# Side-chain changes in a minibinder against a Gordonia DUF3558 protein

The target, a DUF3558 domain-containing protein from Gordonia (possibly a single domain of it): MSIDPTTATDAAGTDGQTLRGCRWRYITGKHSGWSIAQFVGNSASLAADKAKFRSGDDIWLADLSINGRVVGLHRSAQLADCDTYVQSGRAGVHTVAMYVGPTPPPPSEICDRALAFTRATISKMPL

The starting minibinder, 67 residues long: NDLADALEYSKPFREFFSSQPEIVEALNEVVGDDEERRREWERLFFVARGNERKLEALLDLLRSQEQ

The two are predicted to dock like this:
Amino acid sequence: MSIDPTTATDAAGTDGQTLRGCRWRYITGKHSGWSIAQFVGNSASLAADKAKFRSGDDIWLADLSINGRVVGLHRSAQLADCDTYVQSGRAGVHTVAMYVGPTPPPPSEICDRALAFTRATISKMPL
Amino acid sequence: NDLADALEYSKPFREFFSSQPEIVEALNEVVGDDEERRREWERLFFVARGNERKLEALLDLLRSQEQ
């Protein structure tokens, strides 16, 4: 297994101000790998995101509490992903863990990676 | 498989990728002629349509696999 160094880059949204973030990756095989990306966006609230992403493919898991803050948890039924939502002032902070490859891990493992990154970074998200 | 074939030929599928030249360009550059791999990536992007954050994560992951 080889691991590329974490690469932090900004990602612009459609209007250049909607999404800003960093991504990290490592390669586990020729055509497989993990990505963890964290974005800051102009989401109004966790509730607004839950209302927006309510299709049959959207799976909202039970909210968690980390350091006294509500953490939303979402995955797509047909992806190997999991993302967290933390309200930070007027912005939403999103942490997306994603796997691509022939043998995806269980959803709980993917969510654990997103949550681990969220726990490690949540103290830096303004209230 | 029959589900993947149906997705490739559907009108929503064609409309999505027509609206996403950056994704199509990345697919051509990274995956090329590997039809099985291309079909899988197209499915991933199509499933993520409407979620800009997941599309960006997928695109970044795809581009990170180019050497």

The site consists mainly of target strands and their adjoining loops. It offers nonpolar surface at Phe39, Leu79, Val96, Met98 and Val100, positive charge at Arg23 and Arg25, and negative charge at Asp81 and Asp83. The binder meets it with helices 4 and 5 and the loop between them.

Every structure and binding outcome here comes from computational prediction, not measurement. Each step changes the current lead, the best binder so far, beginning with the starting design.

1. Asn51Val changes the binder's connecting loop, where the asparagine rests against target Phe53. The variant is predicted to be a far worse binder than the current lead and is dropped. It cannot be placed reliably on the target, so its contacts are unknown. Possibly the loop needs a backbone shape that asparagine adopts more easily than branched valine.

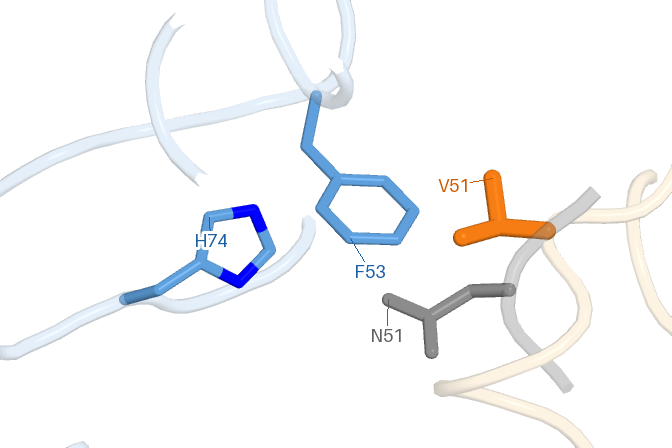
Asn51Val laid onto the earlier pose near target Phe53 and His74, with the old side chain gray, the new one orange and target residues blue. Here and below, any dashes link polar atoms that lie close in one sampled model; the discussion ignores those that don't recur across predictions.

2. Gln65Asp + Gln67Phe alters the binder's tail, where Gln65 touches target His31 and Gln67 has no lasting partner. Placed in the current lead, the pair leaves predicted binding about where it was and is not kept. Phe67 reaches target Ile27, His31, Ser32 and Val100, while Asp65 loses its hold. Gain and loss may cancel, or both may matter little.

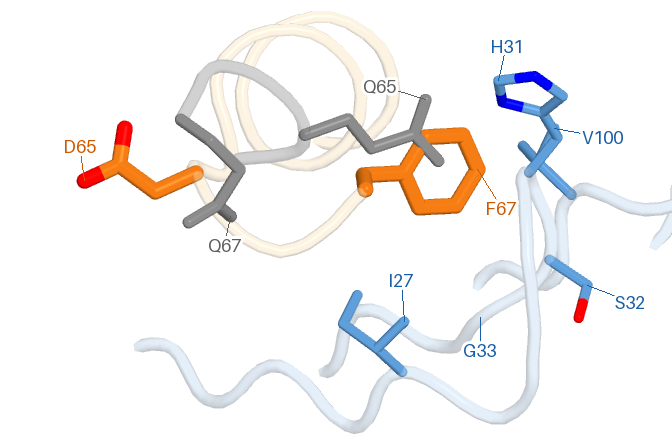
Gln65Asp + Gln67Phe, with the old binder laid onto the new pose, near target Ile27, His31, Ser32 and Val100.

3. Glu56Gln + Ser64Glu changes two helix 5 residues that lie against target Phe39 and Arg25, respectively. If tested, this variant is expected to come out far ahead, and it becomes the current lead. Gln56 keeps Phe39 and adds target Arg23, while Glu64 forms a salt bridge with Arg25. Pairing opposite charges may help, as may removing a charge beside an aromatic ring, but neither change is tested alone.

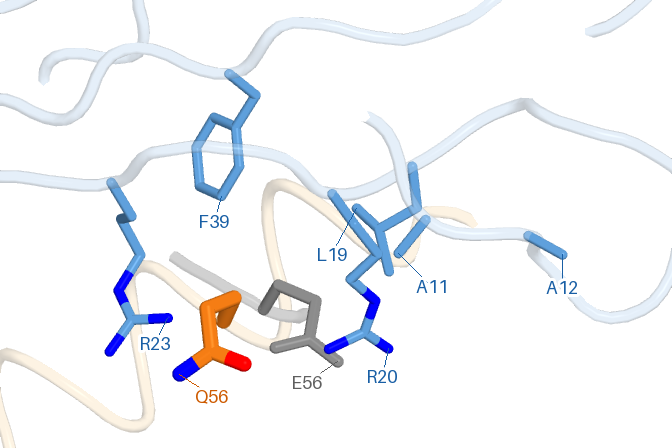
Glu56Gln near target Leu19, Arg23 and Phe39.

4. Arg53Tyr + Glu64Leu replaces two charged binder residues. Arg53 touches target Leu19 and Phe39 and hydrogen-bonds to His94, while Glu64 pairs with target Arg25. For predicted binding, the combination is detrimental, and it is set aside. Tyr53 adds target Phe53 but loses the hydrogen bond, and Leu64 touches Arg25 without a charge to offer. Nonpolar contact seems a poor substitute for one or both polar links.

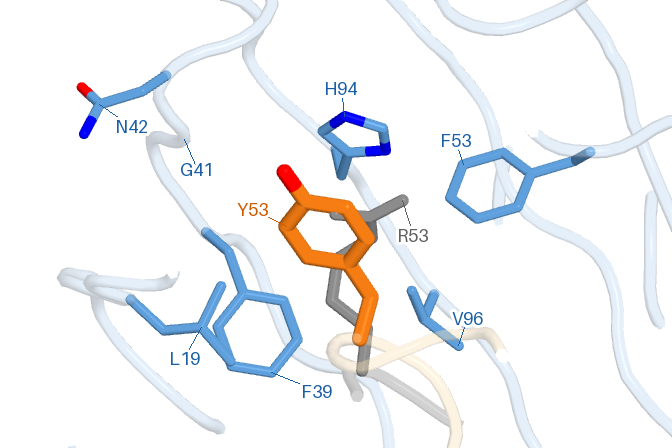
Arg53Tyr among target Leu19, Phe39, Phe53 and His94.

5. Ala48Gly removes a methyl group from helix 4, at a residue that only grazes target Leu79. Computationally, this binder compares very unfavorably with the current lead, so alanine stays. Gly48 grazes Leu79 too, and the contacts do not explain the loss. Glycine's flexibility may destabilize the helix.

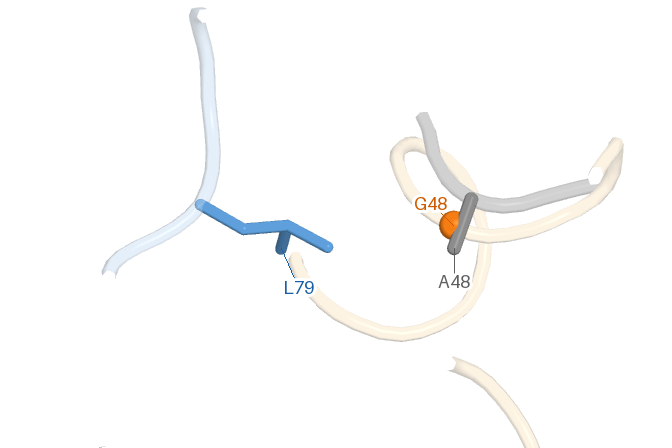
Ala48Gly beside target Leu79.

6. Leu44Ile + Asn51Trp changes the binder leucine lying against target Leu79 and Val100, and the loop residue beside target Phe53. Swapping in the pair is predicted to leave a much weaker binder, which is discarded. No dependable bound arrangement emerges. Losing Asn51 may again be costly, as in step 1, though isoleucine's different branching could also contribute.

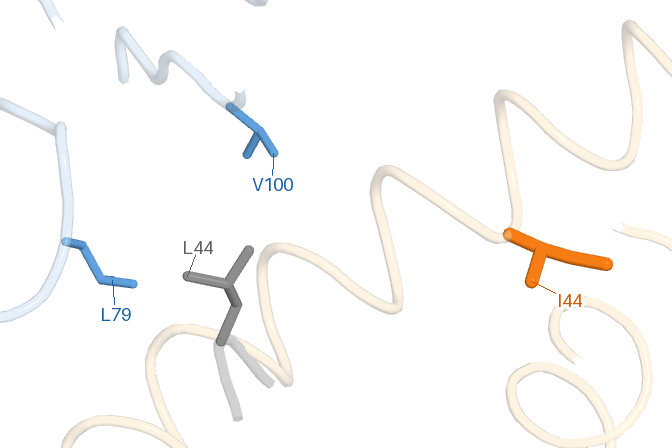
Leu44Ile laid onto the earlier pose, with target Leu79 and Val100.

7. Gln56His + Leu61Glu acts on helix 5. Gln56 touches target Arg23 and Phe39, and Leu61 covers target Gly33, Trp34, Ser35, Met98 and Val100. The variant is modelled as a far worse binder, and the current lead stands. His56 trades Arg23 for target Ala11. Glu61 gains a salt bridge to target Arg25 but retains only Val100 of its former partners. A charge probably suits this uncharged patch poorly, although His56 may share the blame.

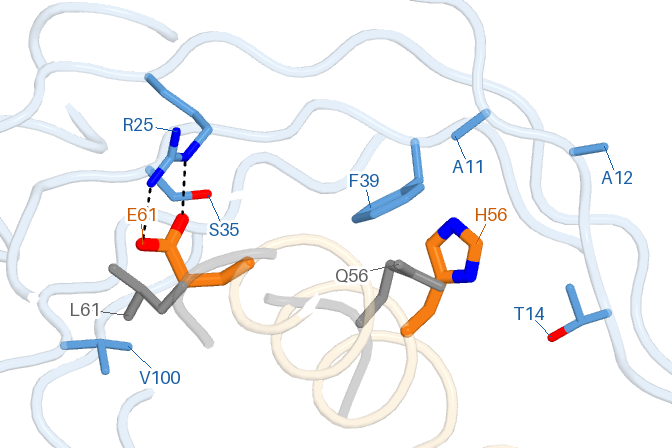
Gln56His + Leu61Glu with target Ala11, Arg25, Phe39 and Val100.

8. Leu61Tyr + Glu66Met changes the same leucine, along with a tail residue that has no persistent target contact. In the current lead, the pair shifts predicted binding unfavorably and is not retained. Tyr61 hydrogen-bonds to the backbone of target Gly33 but loses Trp34 and Met98, while Met66 just brushes target Lys30. The rigid ring may fit less well than leucine, though its effect is not isolated.

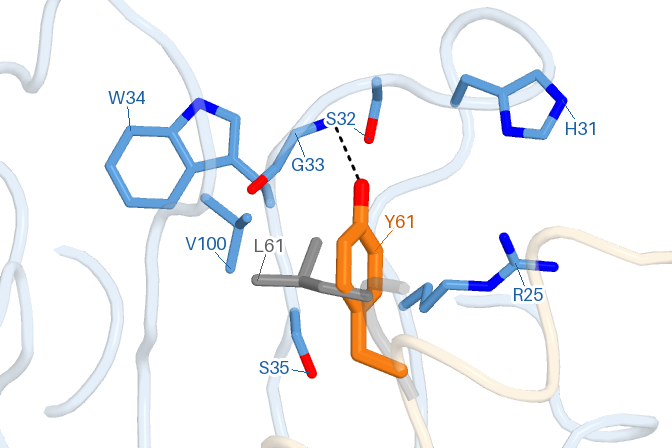
Leu61Tyr near target Gly33, Trp34, Ser35 and Val100.

9. Glu52Ala + Leu58Met alters helix 5 residues that contact target Leu19 and Met98, respectively. In a test, the variant would be expected to fall far behind the current lead, so neither change is kept. Ala52 scarcely reaches Leu19, while Met58 keeps Met98 and adds target Leu79. Shortening residue 52 or making residue 58 more flexible could each be responsible.

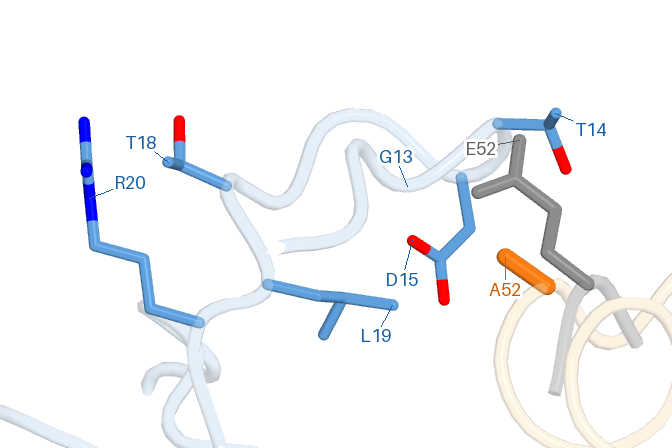
Glu52Ala near target Thr14, Leu19 and Arg20.

10. Leu61Met changes only the binder leucine covering the target patch from Gly33 across to Val100. For computed binding it is neutral, and leucine stays. Met61 no longer touches Gly33 but preserves target Trp34, Ser35, Met98 and Val100. A nonpolar chain of similar size can apparently do the same job.

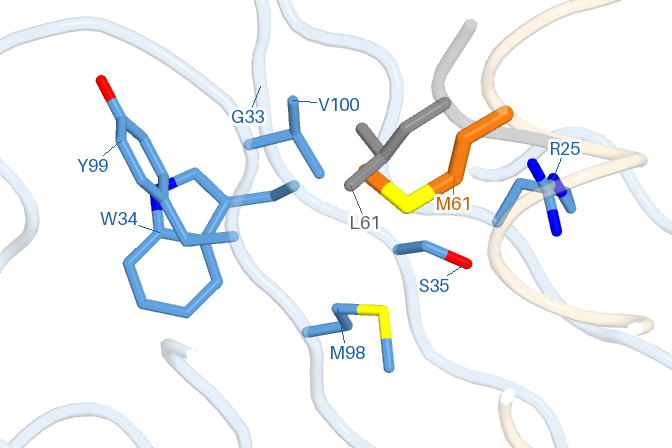
Leu61Met with target Trp34, Ser35, Met98 and Val100.

11. Leu61Arg puts a long, positive side chain over that same patch. In the computation, this binder fares far worse than the current lead and is rejected. Arg61 touches target Gly33, Ser35 and Val100 but loses Trp34 and Met98, as glutamate and tyrosine did. Only methionine kept both, which suggests that a close nonpolar fit matters here.

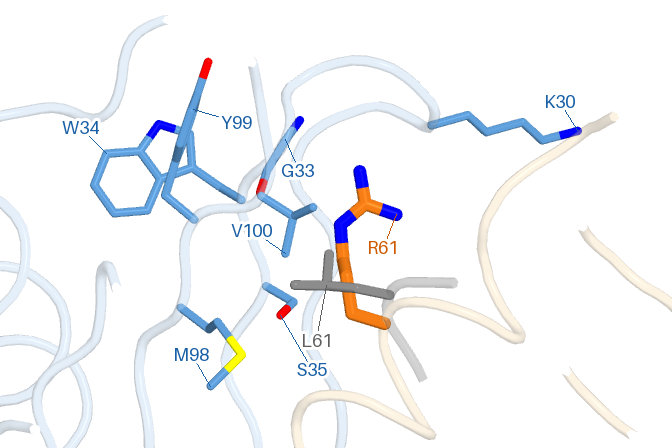
Leu61Arg with target Gly33, Trp34, Ser35, Met98 and Val100.

12. Ala57Val enlarges a helix 5 residue that touches target Met98. Swapping it in gives a stronger predicted binder, which becomes the current lead and still carries Gln56 and Glu64. Val57 keeps Met98 and reaches target Phe39 and Val96. Its extra carbons probably fill nonpolar space that alanine left open.

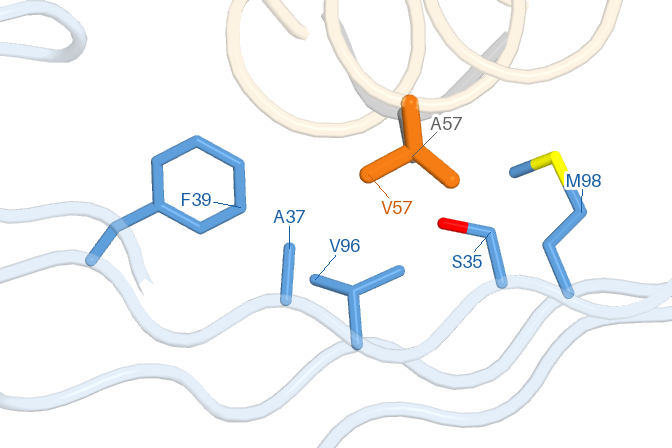
Ala57Val among target Phe39, Val96 and Met98.

13. Leu44Ala shortens the helix 4 residue that spans target Leu79 and Val100. The variant is predicted to be a much worse binder than the current lead, so leucine remains. Ala44 loses Val100 and hardly reaches Leu79, probably leaving hydrophobic surface uncovered.

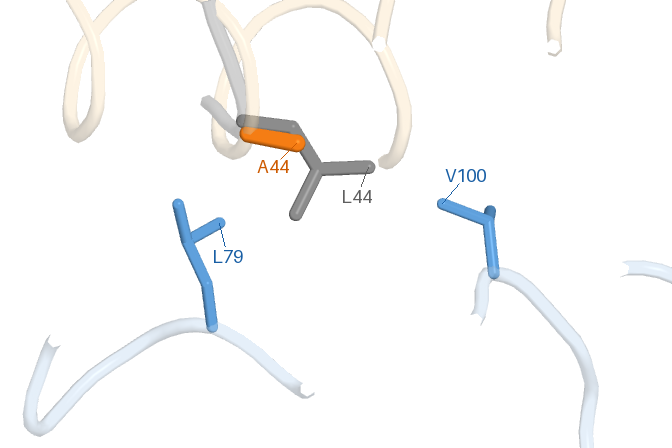
Leu44Ala beside target Leu79 and Val100.

14. Val47Gln introduces an amide where the binder's valine sits against target Gln78 and Leu79. Placed in the current lead, it shifts modelled binding unfavorably and is dropped. Gln47 keeps both neighbors and adds a hydrogen bond to Gln78. That bond may not repay the cost of stripping water from the amide and immobilizing a longer chain.

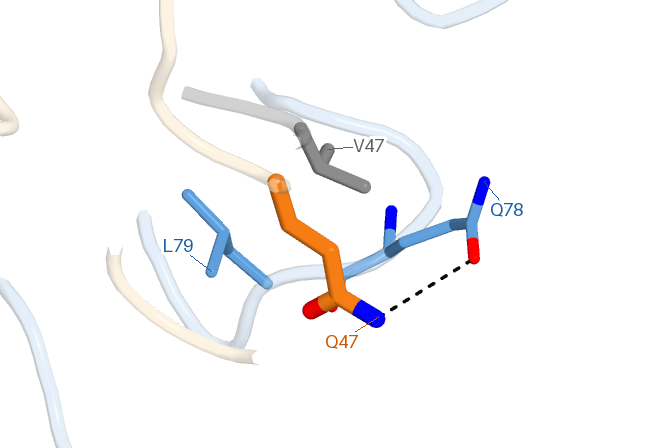
Val47Gln beside target Gln78 and Leu79.

15. Trp41Phe + Arg43His changes helix 4, where Trp41 rests on target Val100 and Arg43 now only skims target Gln78. The prediction is that this pair would come out far behind the current lead, and it is not adopted. Phe41 and His43 keep those contacts, while binder Asp60 loses touch with target Arg25. This explains little, and the smaller side chains may instead weaken the binder's own packing.

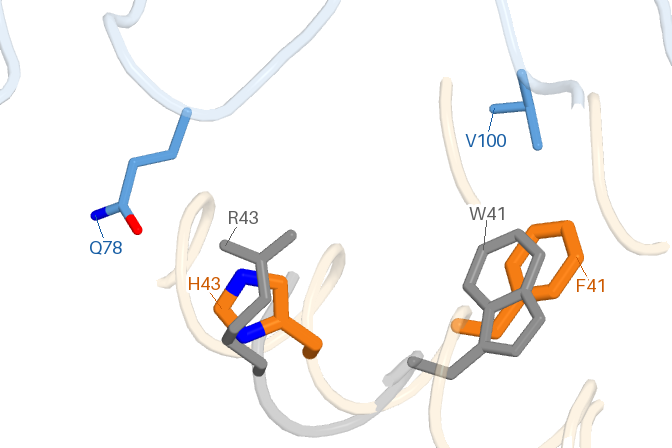
Trp41Phe + Arg43His with target Gln78 and Val100.

16. Arg53Lys + Val57Ala replaces the binder arginine that touches target Phe39 and hydrogen-bonds to His94, and the valine against target Phe39, Val96 and Met98. For predicted binding, the pair is highly detrimental, and the current lead is kept. Lys53 retains both neighbors without the hydrogen bond, and Ala57 reaches only Met98. Undoing step 12 probably accounts for part of the loss, and its size suggests that lysine also substitutes poorly for arginine.

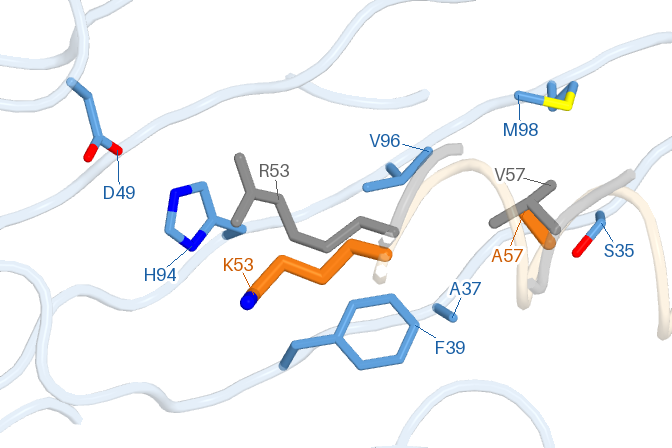
Arg53Lys + Val57Ala with target Phe39, His94, Val96 and Met98.

The best design overall comes from step 12. It carries Glu56Gln + Ala57Val + Ser64Glu, has a confidently modelled interface, and is predicted to bind far better than the starting design.

Its sequence: NDLADALEYSKPFREFFSSQPEIVEALNEVVGDDEERRREWERLFFVARGNERKLQVLLDLLREQEQ

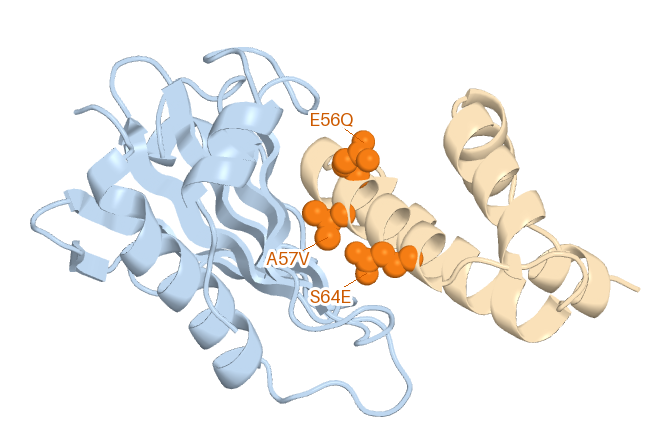
The whole final complex, with the target pale blue, the binder pale orange and the side chains that differ from the start as orange spheres.

For this target, the predictions favor nonpolar side chains of closely matched size. On binder helix 5, that means valine at 57 against target Phe39, Val96 and Met98, and leucine or methionine at 61 over target Trp34, Met98 and Val100. Binder Leu58 also covers Met98. On helix 4, Trp41, Leu44 and Val47 together cover target Leu79 and Val100.

Around this core, the favored design supplies specific polar partners. Binder Arg53 hydrogen-bonds to target His94. Binder Lys54, never varied, pairs with target Asp81 and Asp83 and hydrogen-bonds to His74 and Ser76. The binder's acidic Asp60, Glu64 and Glu66 meet target Arg23, Arg25 and Lys30, respectively, while its neutral Gln56 lies beside target Phe39.

The predictions argue against charged or aromatic residues at binder position 61, alanine at 44, glutamine at 47, glycine at 48, and valine in place of Asn51. They also caution that a new hydrogen bond or salt bridge does not ensure a gain, particularly where nonpolar packing is given up to make it.